Reading a nanobody interface with an N-acetyltransferase

The target, an N-acetyltransferase from Paraflavitalea (possibly one domain of it): MQPIEIRYATLDDLEAIRALYHAVTLQGSGIARRTAEVTDQYIRSFIRKSLDQGIILVAQQSVSGELVAEVHTARMEPAVFSHVLSDLTIVVHPAFQQYGIGRNIFQALLKEVEDHHPGILRVELVAKESNERALKFYELLGFIKEGRFEKRIASDGGGFEADIPMAWFNPKYK

The starting nanobody: DVQLVESGGGLVQPGGSLRLSCAASESISPLYANAWYRQGPGEQRELVAVILSRSKRRYADSVKGRFTISRDNAKNMVYLLMSNLRPEDTAVYYCNRGRADPWGQGTQVTVSS

Folding the sequences together gives this model.
């Protein structure tokens, strides 16, 4: 595997991020959006929001230039939540999931919060209850489960399952 | 909020050189892109040069071979070394972190005989 470089995304990454997201959604992997819901407007919107009010990182192969992972999160808008990063999404290209890239890019995000976002106390996310791999992954990163949102997300089989809210707390919060 | 302040512009003859500086008000993550843009009279702002990562730099075709972007993380500085300047390089030059920041006042570069 080529060396991987983790960096902030720019708006010039839009096509590469679209390609990454489409590879993820076509393989039926772990984001809540279907391929048709991954529009240029959606991608441009989360790039702009995360650059302005949060963090957005990509993992890029050094030689090919291909993006193999992306993570973004953004600050909640009302002032009482200004210490919170929310709306967190992480994707890893299906062909590259066994190389620890998801851990590396997520750890880079948390280090970015510690080193450069002292006003952020809390990073939060949700994962569906059936995604035991993701829940275990987030716990290993230091996230804590905070409850259950019963019947929050639809299942392919026509029922509903719970979403599990989790949070990580910045030890360098000032 | 990080503030970026451009400096180093001026009046120069064709063929001359200038070094522009971009000073950040506080330490910035090295993971950000750092870029220079320019806006000529009556034109839209355009990308001139960008550092995307430690090893990756890109330049507009019009400035390749003449301009060099560099970064000094210890001093929170980004530079644009402009060589062999031409009248068409006349513009206000701005620095930004890949459009993550409000635009500053910029620094005027005028290339005139």
């Amino acid at each position: 595997m080529q060396p991987i470089e983790i960096r902030y995304a720019t708006l010039d990454d839009l096509e590469a991020i679209r390609a990454l997201y489409h590879a993820v959604t076509l393989q039926g992997s772990g984001i809540a959006r279907r391929t048709a819901e991954v529009t240029d407007q959606y991608i441009r919107s989360f790039i702009r929001k995360s650059l302005d009010q949060g963090i957005i990182l990509v993992a890029q192969q050094s030689v090919s230039g291909e993006l193999v992972a992306e993570v973004h999160t953004a600050r909640m808008e009302p002032a009482v939540f200004s210490h919170v990063l929310s709306d967190l999404t992480i994707v890893v290209h299906p062909a590259f999931q066994q190389y620890g890239i998801g851990r590396n890019i997520f750890q880079a995000l948390l280090k970015e919060v510690e080193d450069h976002h002292p006003g952020i106390l809390r990073v939060e996310l949700v994962a569906k209850e059936s995604n035991e791999r993701a829940l275990k992954f987030y716990e290993l990163l230091g996230f804590i489960k905070e409850g259950r949102f019963e019947k929050r997300i639809a299942s392919d089989g026509g029922g509903f399952e719970a979403d599990i809210p989790m949070a990580w707390f910045n030890p360098k919060y000032k | 909020d990080v503030q970026l302040v451009e400096s180093g512009g001026g009046l120069v003859q064709p063929g001359g050189s200038l070094r522009l500086s971009c000073a950040a008000s506080e330490s910035i993550s090295p993971l950000y892109a750092n870029a220079w843009y320019r806006q000529g009279p009556g034109e839209q702002r355009e990308l001139v040069a960008v550092i995307l990562s430690r090893s990756k730099r890109r330049y507009a075709d019009s400035v390749k071979g003449r301009f060099t972007i560099s970064r000094d993380n210890a001093k929170n500085m980004v530079y644009l070394l402009m060589s062999n300047l031409r009248p068409e390089d006349t513009a206000v030059y701005y620095c930004n972190r890949g459009r993550a920041d409000p635009w500053g006042q910029g620094t005027q570069v005028t290339v005139s005989s």

The site combines target strand residues (E5, I6, R7, Y8, L57, Q60) with helix residues (D12, L51, E112, H116) and loop residues such as T10. At the start, binder L31 in CDR1 makes a backbone-to-backbone hydrogen bond with target Y8 and rests against Y8 and L57. Binder Y32 also meets Y8, binder S29 reaches target E112 and H116, and binder S53 and R54 in CDR2 hydrogen-bond to target E5.

All structures and outcomes here come from computation, not experiment. Residues are numbered sequentially along each chain, without an antibody numbering scheme. Every substitution is in the binder, and each mutant is built on and compared with the reference, the best design so far.

1. Problem: Would the L31M/L52R mutant bind more weakly than the reference, or more strongly? Solution: More weakly, the prediction says. The mutant has no reliable placement on the target. It alters the leucine against target Y8 and L57 and puts a long cation where binder L52 grazes target R7 and T10. Repulsion from R7 is possible, but the two effects cannot be separated.

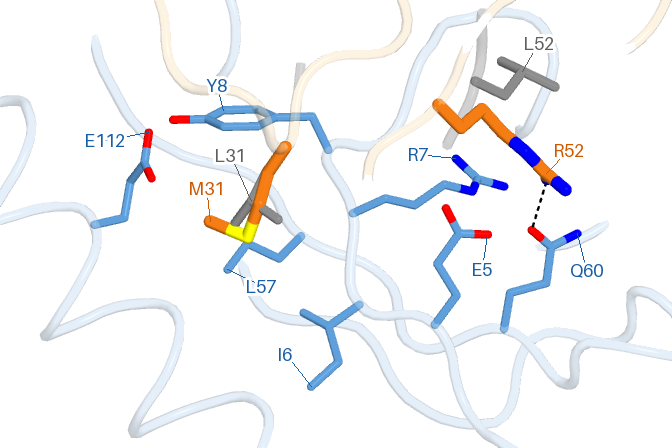
L31M and L52R near target E5, R7, Y8 and L57, with old side chains gray, new ones orange and target residues blue. These views use one predicted model apiece and draw its polar contacts as dashes; only those that persist from model to model count as bonds in the text.

2. Problem: Is L31M alone a neutral change? Solution: No, it is predicted to be detrimental. Again the binding geometry is uncertain. Methionine is hydrophobic too, so the surface at target Y8 and L57 seems to favor leucine's branched shape over a longer, more flexible chain.

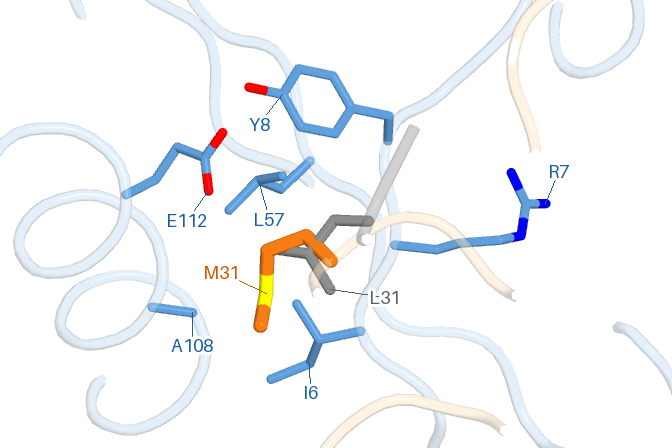
L31M near target I6, Y8 and L57.

3. Problem: Do L31Y and S53N make the binder bind better? Solution: No, predicted binding is worse, with no dependable pose. Tyrosine may crowd the space leucine fills beside target Y8, while asparagine may disturb serine's hydrogen bond to target E5. Either could be responsible.

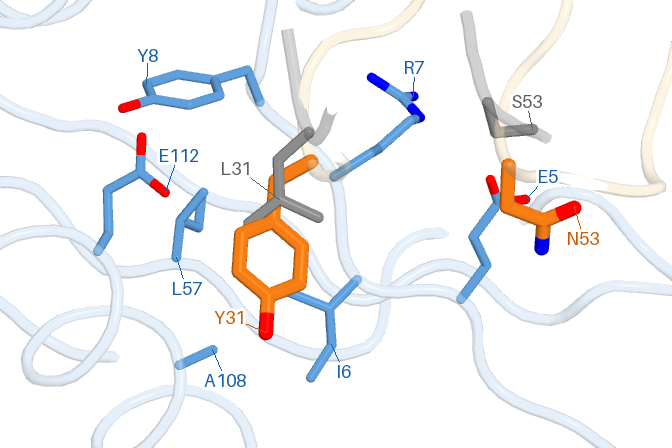
L31Y and S53N near target E5, Y8 and L57.

4. Problem: What is the verdict on A33R with L52T: tighter, looser or the same? Solution: Much tighter, as modelled. Binder A33 only brushes target T10, whereas arginine forms a salt bridge with target E5, hydrogen-bonds to Q60 and lies along R7 despite their like charges. Binder 52 trades glancing contact with target R7 and T10 for packing against E5. The pose shifts: binder L31 now meets target E112, and binder S53 adds hydrogen bonds from its backbone to target E5 and to the backbone of target I6, while binder R54 loses its backbone bond to E5. The richer polar network plausibly explains the gain, though credit belongs to the pair. Both substitutions enter the reference.

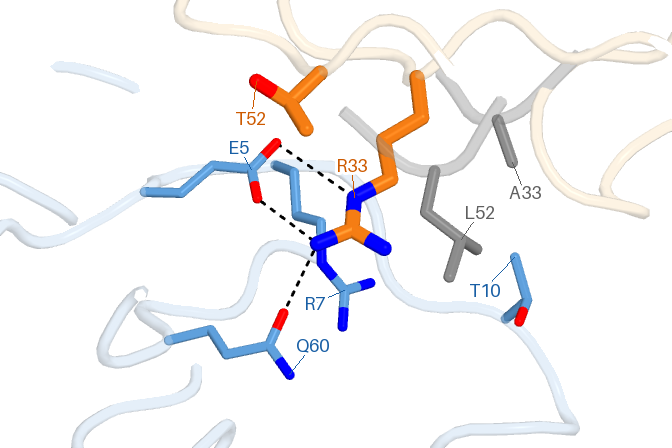
A33R and L52T near target E5, R7, T10 and Q60.

5. Problem: How does the R99Y mutant bind compared with the reference? Solution: Far more weakly, by prediction. Binder R99 in CDR3 forms a salt bridge with target D12, which neutral tyrosine cannot reproduce. The mutant cannot be positioned reliably, suggesting that this charge pair helps hold the nanobody in place.

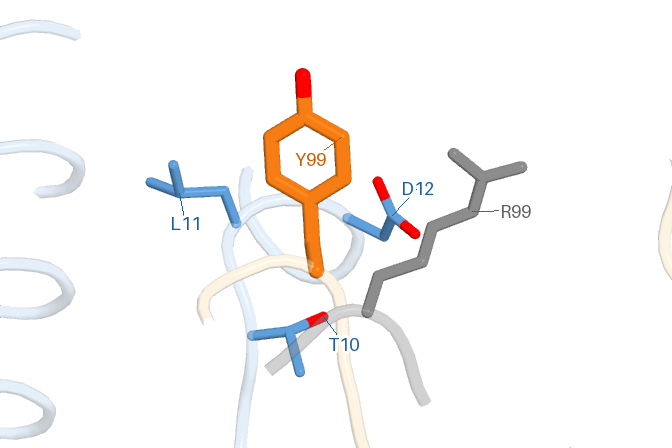
R99Y, overlaid on the reference pose, near target T10, L11 and D12.

6. Problem: Would I28H/L31V/Y32I weaken binding or strengthen it? Solution: It is expected to weaken it greatly, and no clear pose emerges. Binder I28 is marginal, just reaching target H116, but binder L31 nestles among target I6, Y8, L57 and E112, and binder Y32 leans on Y8. Smaller side chains at 31 and 32 may leave this patch underfilled.

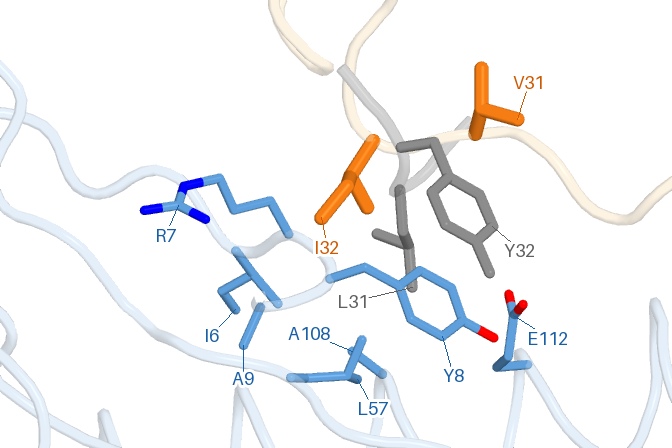
L31V and Y32I, overlaid on the reference pose, near target I6, Y8, L57 and E112.

7. Problem: Is S29M/Y32R/G98Q neutral for binding? Solution: No, it is computed to be very detrimental, leaving the pose unresolved. Methionine lacks the hydroxyl with which binder S29 can hydrogen-bond to target E112, and arginine replaces the ring against target Y8. Binder G98 has only faint contact with target T10. No single substitution can be blamed.

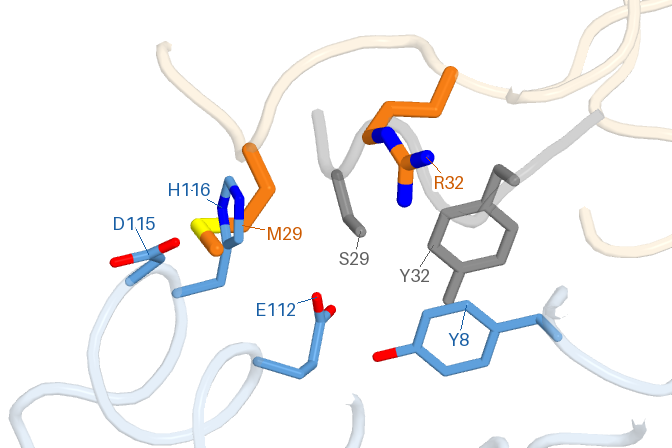
S29M and Y32R, overlaid on the reference pose, near target Y8, E112 and H116.

8. Problem: Do S27P and Y32F improve binding? Solution: No, modelled binding is far worse, without a trustworthy pose. Binder S27 only skims target H116, and phenylalanine keeps the ring that meets target Y8, so the contacts explain little. Proline may constrain CDR1, or the tyrosine hydroxyl may matter.

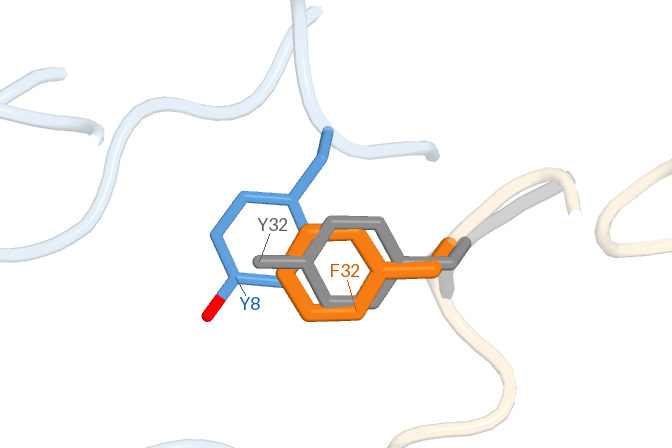
Y32F beside target Y8.

9. Problem: Is Y32S with R33Y tighter, looser or the same? Solution: Far looser, in the prediction. Serine hardly reaches target Y8. Tyrosine at binder 33 rests on target R7 and T10 but gives up the E5 salt bridge and the Q60 hydrogen bond. As the pose shifts, binder S27 hydrogen-bonds to target H116, and binder T52 hydrogen-bonds to target E5 and meets R7. Meanwhile binder L31 leaves target E112, and binder T52 and R54 lose their packing against E5. The new contacts apparently cannot repay the losses.

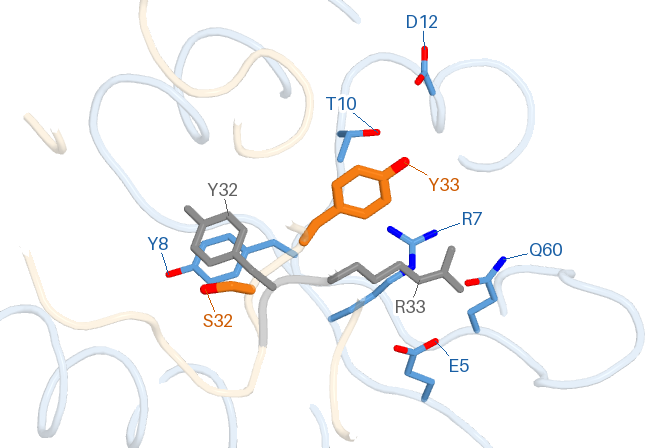
R33Y and Y32S near target E5, R7, Y8, T10 and Q60.

10. Problem: How does L31N/T52H/R54W compare with the reference? Solution: It is predicted to bind much more weakly, with no settled orientation. Asparagine brings a polar amide to the largely hydrophobic patch at target I6, Y8 and L57. Rings replace binder T52 and R54, both of which lie against target E5. Poor burial and crowding are both plausible.

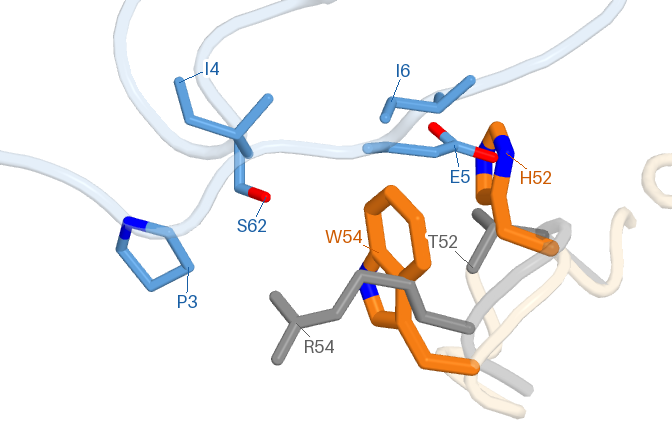
R54W and T52H, overlaid on the reference pose, near target P3, E5 and S62.

11. Problem: Would the S29M/L31I/Y32V mutant be weaker or stronger? Solution: Much weaker, the model suggests, and its placement is uncertain. It removes the serine bonded to target E112 and reshapes both side chains against target Y8. All the new residues are hydrophobic, so hydrophobicity alone seems insufficient here.

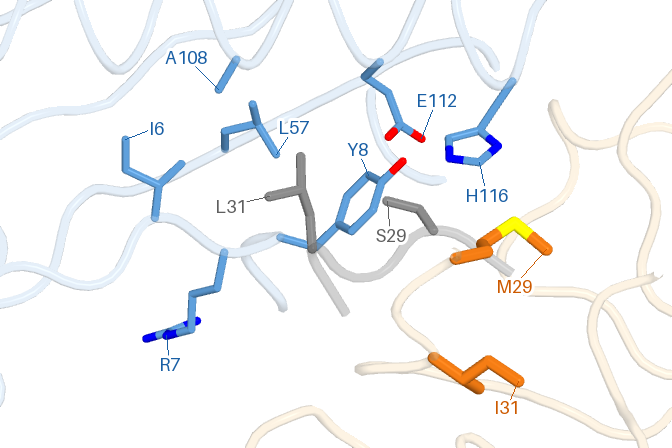
S29M and L31I near target Y8, L57, E112 and H116.

12. Problem: Is S53N with A100S a neutral change? Solution: No, a large loss of binding is predicted. Asparagine keeps the hydrogen bond to the target I6 backbone but loses all of serine's bonding and packing with target E5. Binder 100 merely swaps a light touch on target T10 for light touches on target R48 and D52. The lost E5 contacts are the likelier cause.

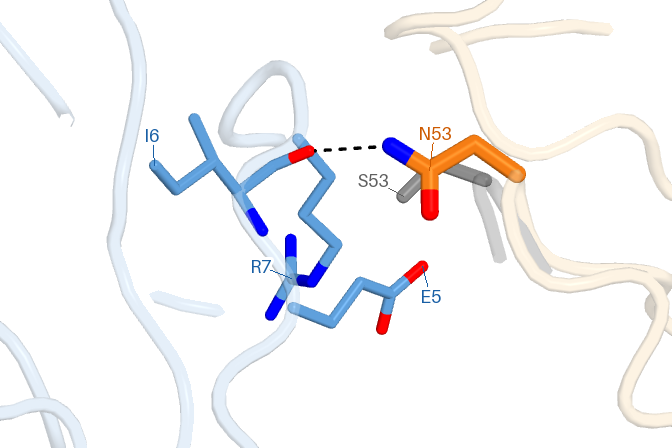
S53N near target E5, I6 and R7.

13. Problem: Do Y32M and T52Y help binding? Solution: No, computed binding falls steeply, and no pose is convincing. Methionine removes the ring beside target Y8, while tyrosine adds bulk where a compact threonine fits against target E5. Either may spoil the fit.

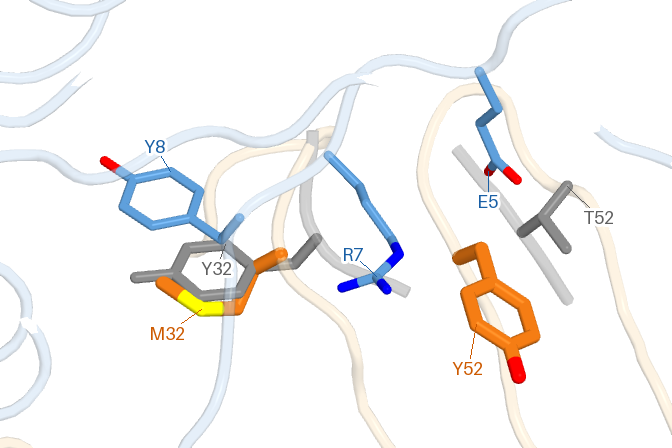
T52Y and Y32M near target E5, R7 and Y8.

14. Problem: What is the verdict on R54D/R58K/A100R? Solution: Tighter, according to the prediction. Where alanine only grazes target T10, binder R100 reaches target L51, lying against it and hydrogen-bonding to its backbone. Binder D54 keeps the packing against target E5 despite bringing a like charge close, and binder 58 has no stable target contact before or after. The L51 contact is the most visible advantage, but it is not tested alone. All three substitutions join the reference.

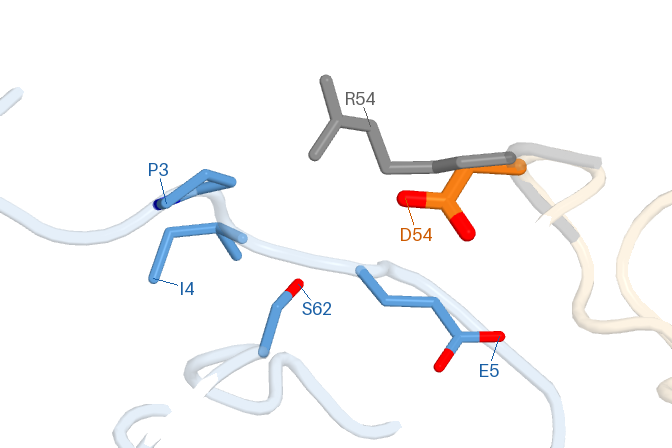
R54D near target P3, I4, E5 and S62.

15. Problem: How does the Y32H/R33Q/D54G mutant bind relative to the reference? Solution: Much more weakly, as computed. Histidine still meets target Y8, and glycine replaces the like-charge contact with a backbone hydrogen bond to target E5. Glutamine, however, rests on target T10 and loses arginine's contacts with E5, R7 and Q60. Binder T52 and S53 also stop packing against E5. As with mutant 9, this points toward R33 without isolating it.

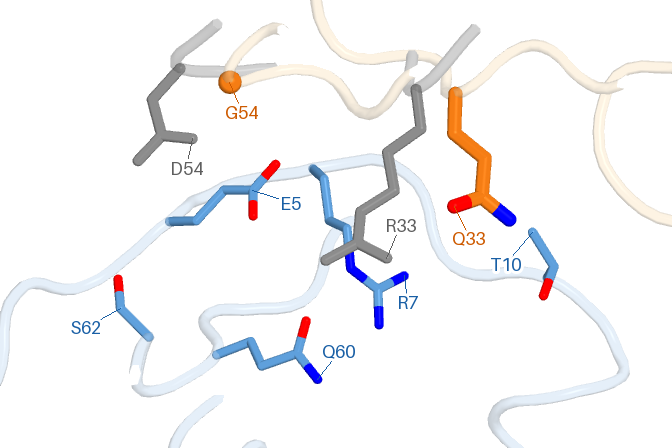
R33Q and D54G near target E5, R7, T10 and Q60.

16. Problem: Would Y32V alone bind more weakly or more strongly? Solution: Far more weakly, by prediction. Valine still touches target Y8, so the contacts do not explain the size of the drop. Tyrosine may cover more surface or support the shape of CDR1.

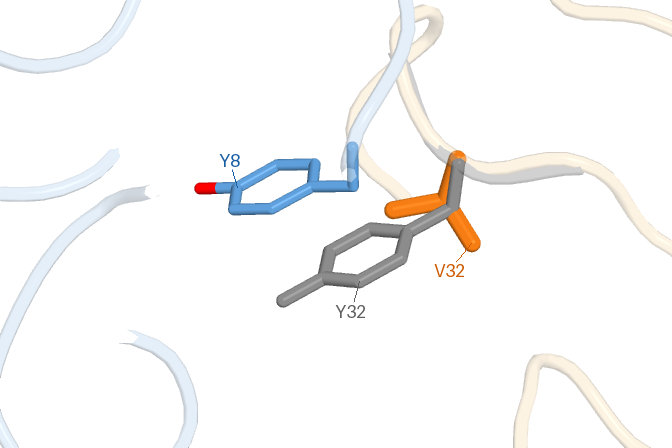
Y32V beside target Y8.

17. Problem: Is P30I/L31F/T52A neutral? Solution: No, it is modelled as strongly detrimental, with no credible pose. Binder P30 scarcely contacts target H116 but may stiffen the loop. Phenylalanine may overfill leucine's place by target Y8 and L57, and alanine offers target E5 less surface than threonine. Their shares of the loss are unknown.

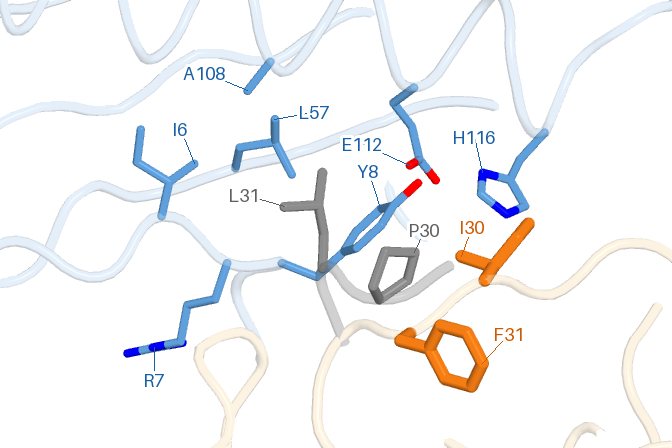
L31F and P30I, overlaid on the reference pose, near target Y8, L57 and H116.

18. Problem: Does G98E make the binder bind better? Solution: Yes, predicted binding goes up. Glycine is barely within reach of target T10, while glutamate supplies a side chain that rests against it. No salt bridge appears, so added packing is the simpler inference. The substitution is kept.

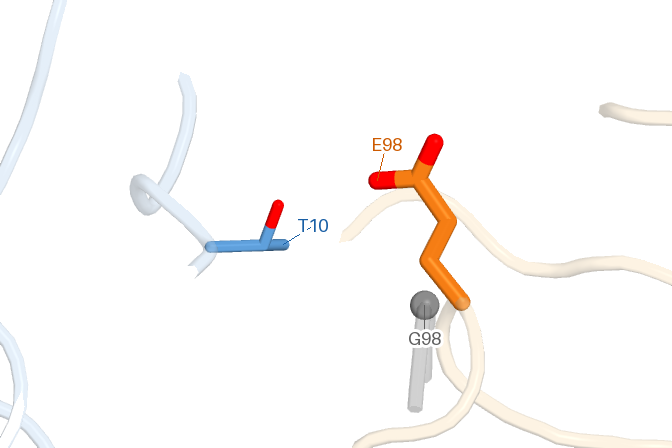
G98E beside target T10.

The best design overall carries A33R, L52T, R54D, R58K, G98E and A100R, and is predicted to bind far better than the start: DVQLVESGGGLVQPGGSLRLSCAASESISPLYRNAWYRQGPGEQRELVAVITSDSKRKYADSVKGRFTISRDNAKNMVYLLMSNLRPEDTAVYYCNRERRDPWGQGTQVTVSS

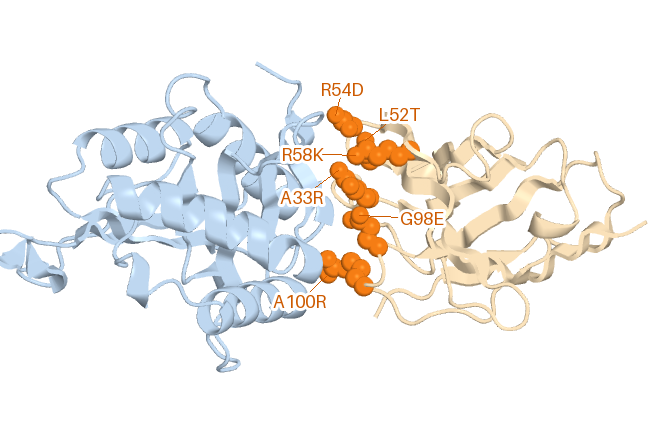
The whole final complex, with the target pale blue, the binder pale orange and side chains that differ from the start as orange spheres.

For this target, the predictions favor a CDR1 fitted closely to the strand around Y8. Keep leucine at binder 31 for target I6, Y8, L57 and E112, tyrosine at 32 for Y8, and serine at 29 for E112 and H116. Every mutant altering 31 or 32 fares worse, although only L31M and Y32V are tested alone.

Around target E5, they favor arginine at binder 33 for the salt bridge and the bond to target Q60, with small hydroxyl-bearing residues at 52 and 53. Aspartate is tolerated at binder 54, and in the confidently modelled final complex binder K56 hydrogen-bonds to target S62. In CDR3, they favor glutamate at 98 against target T10, arginine at 99 paired with target D12, and arginine at 100 against target L51, though its backbone hydrogen bond is absent from the final model.

The predicted gains all include longer side chains at positions that previously only grazed the target. The changes to avoid are reshaping binder 31 or 32, removing the positive charge at 33 or 99 and, less certainly, adding bulk at 52 or 53.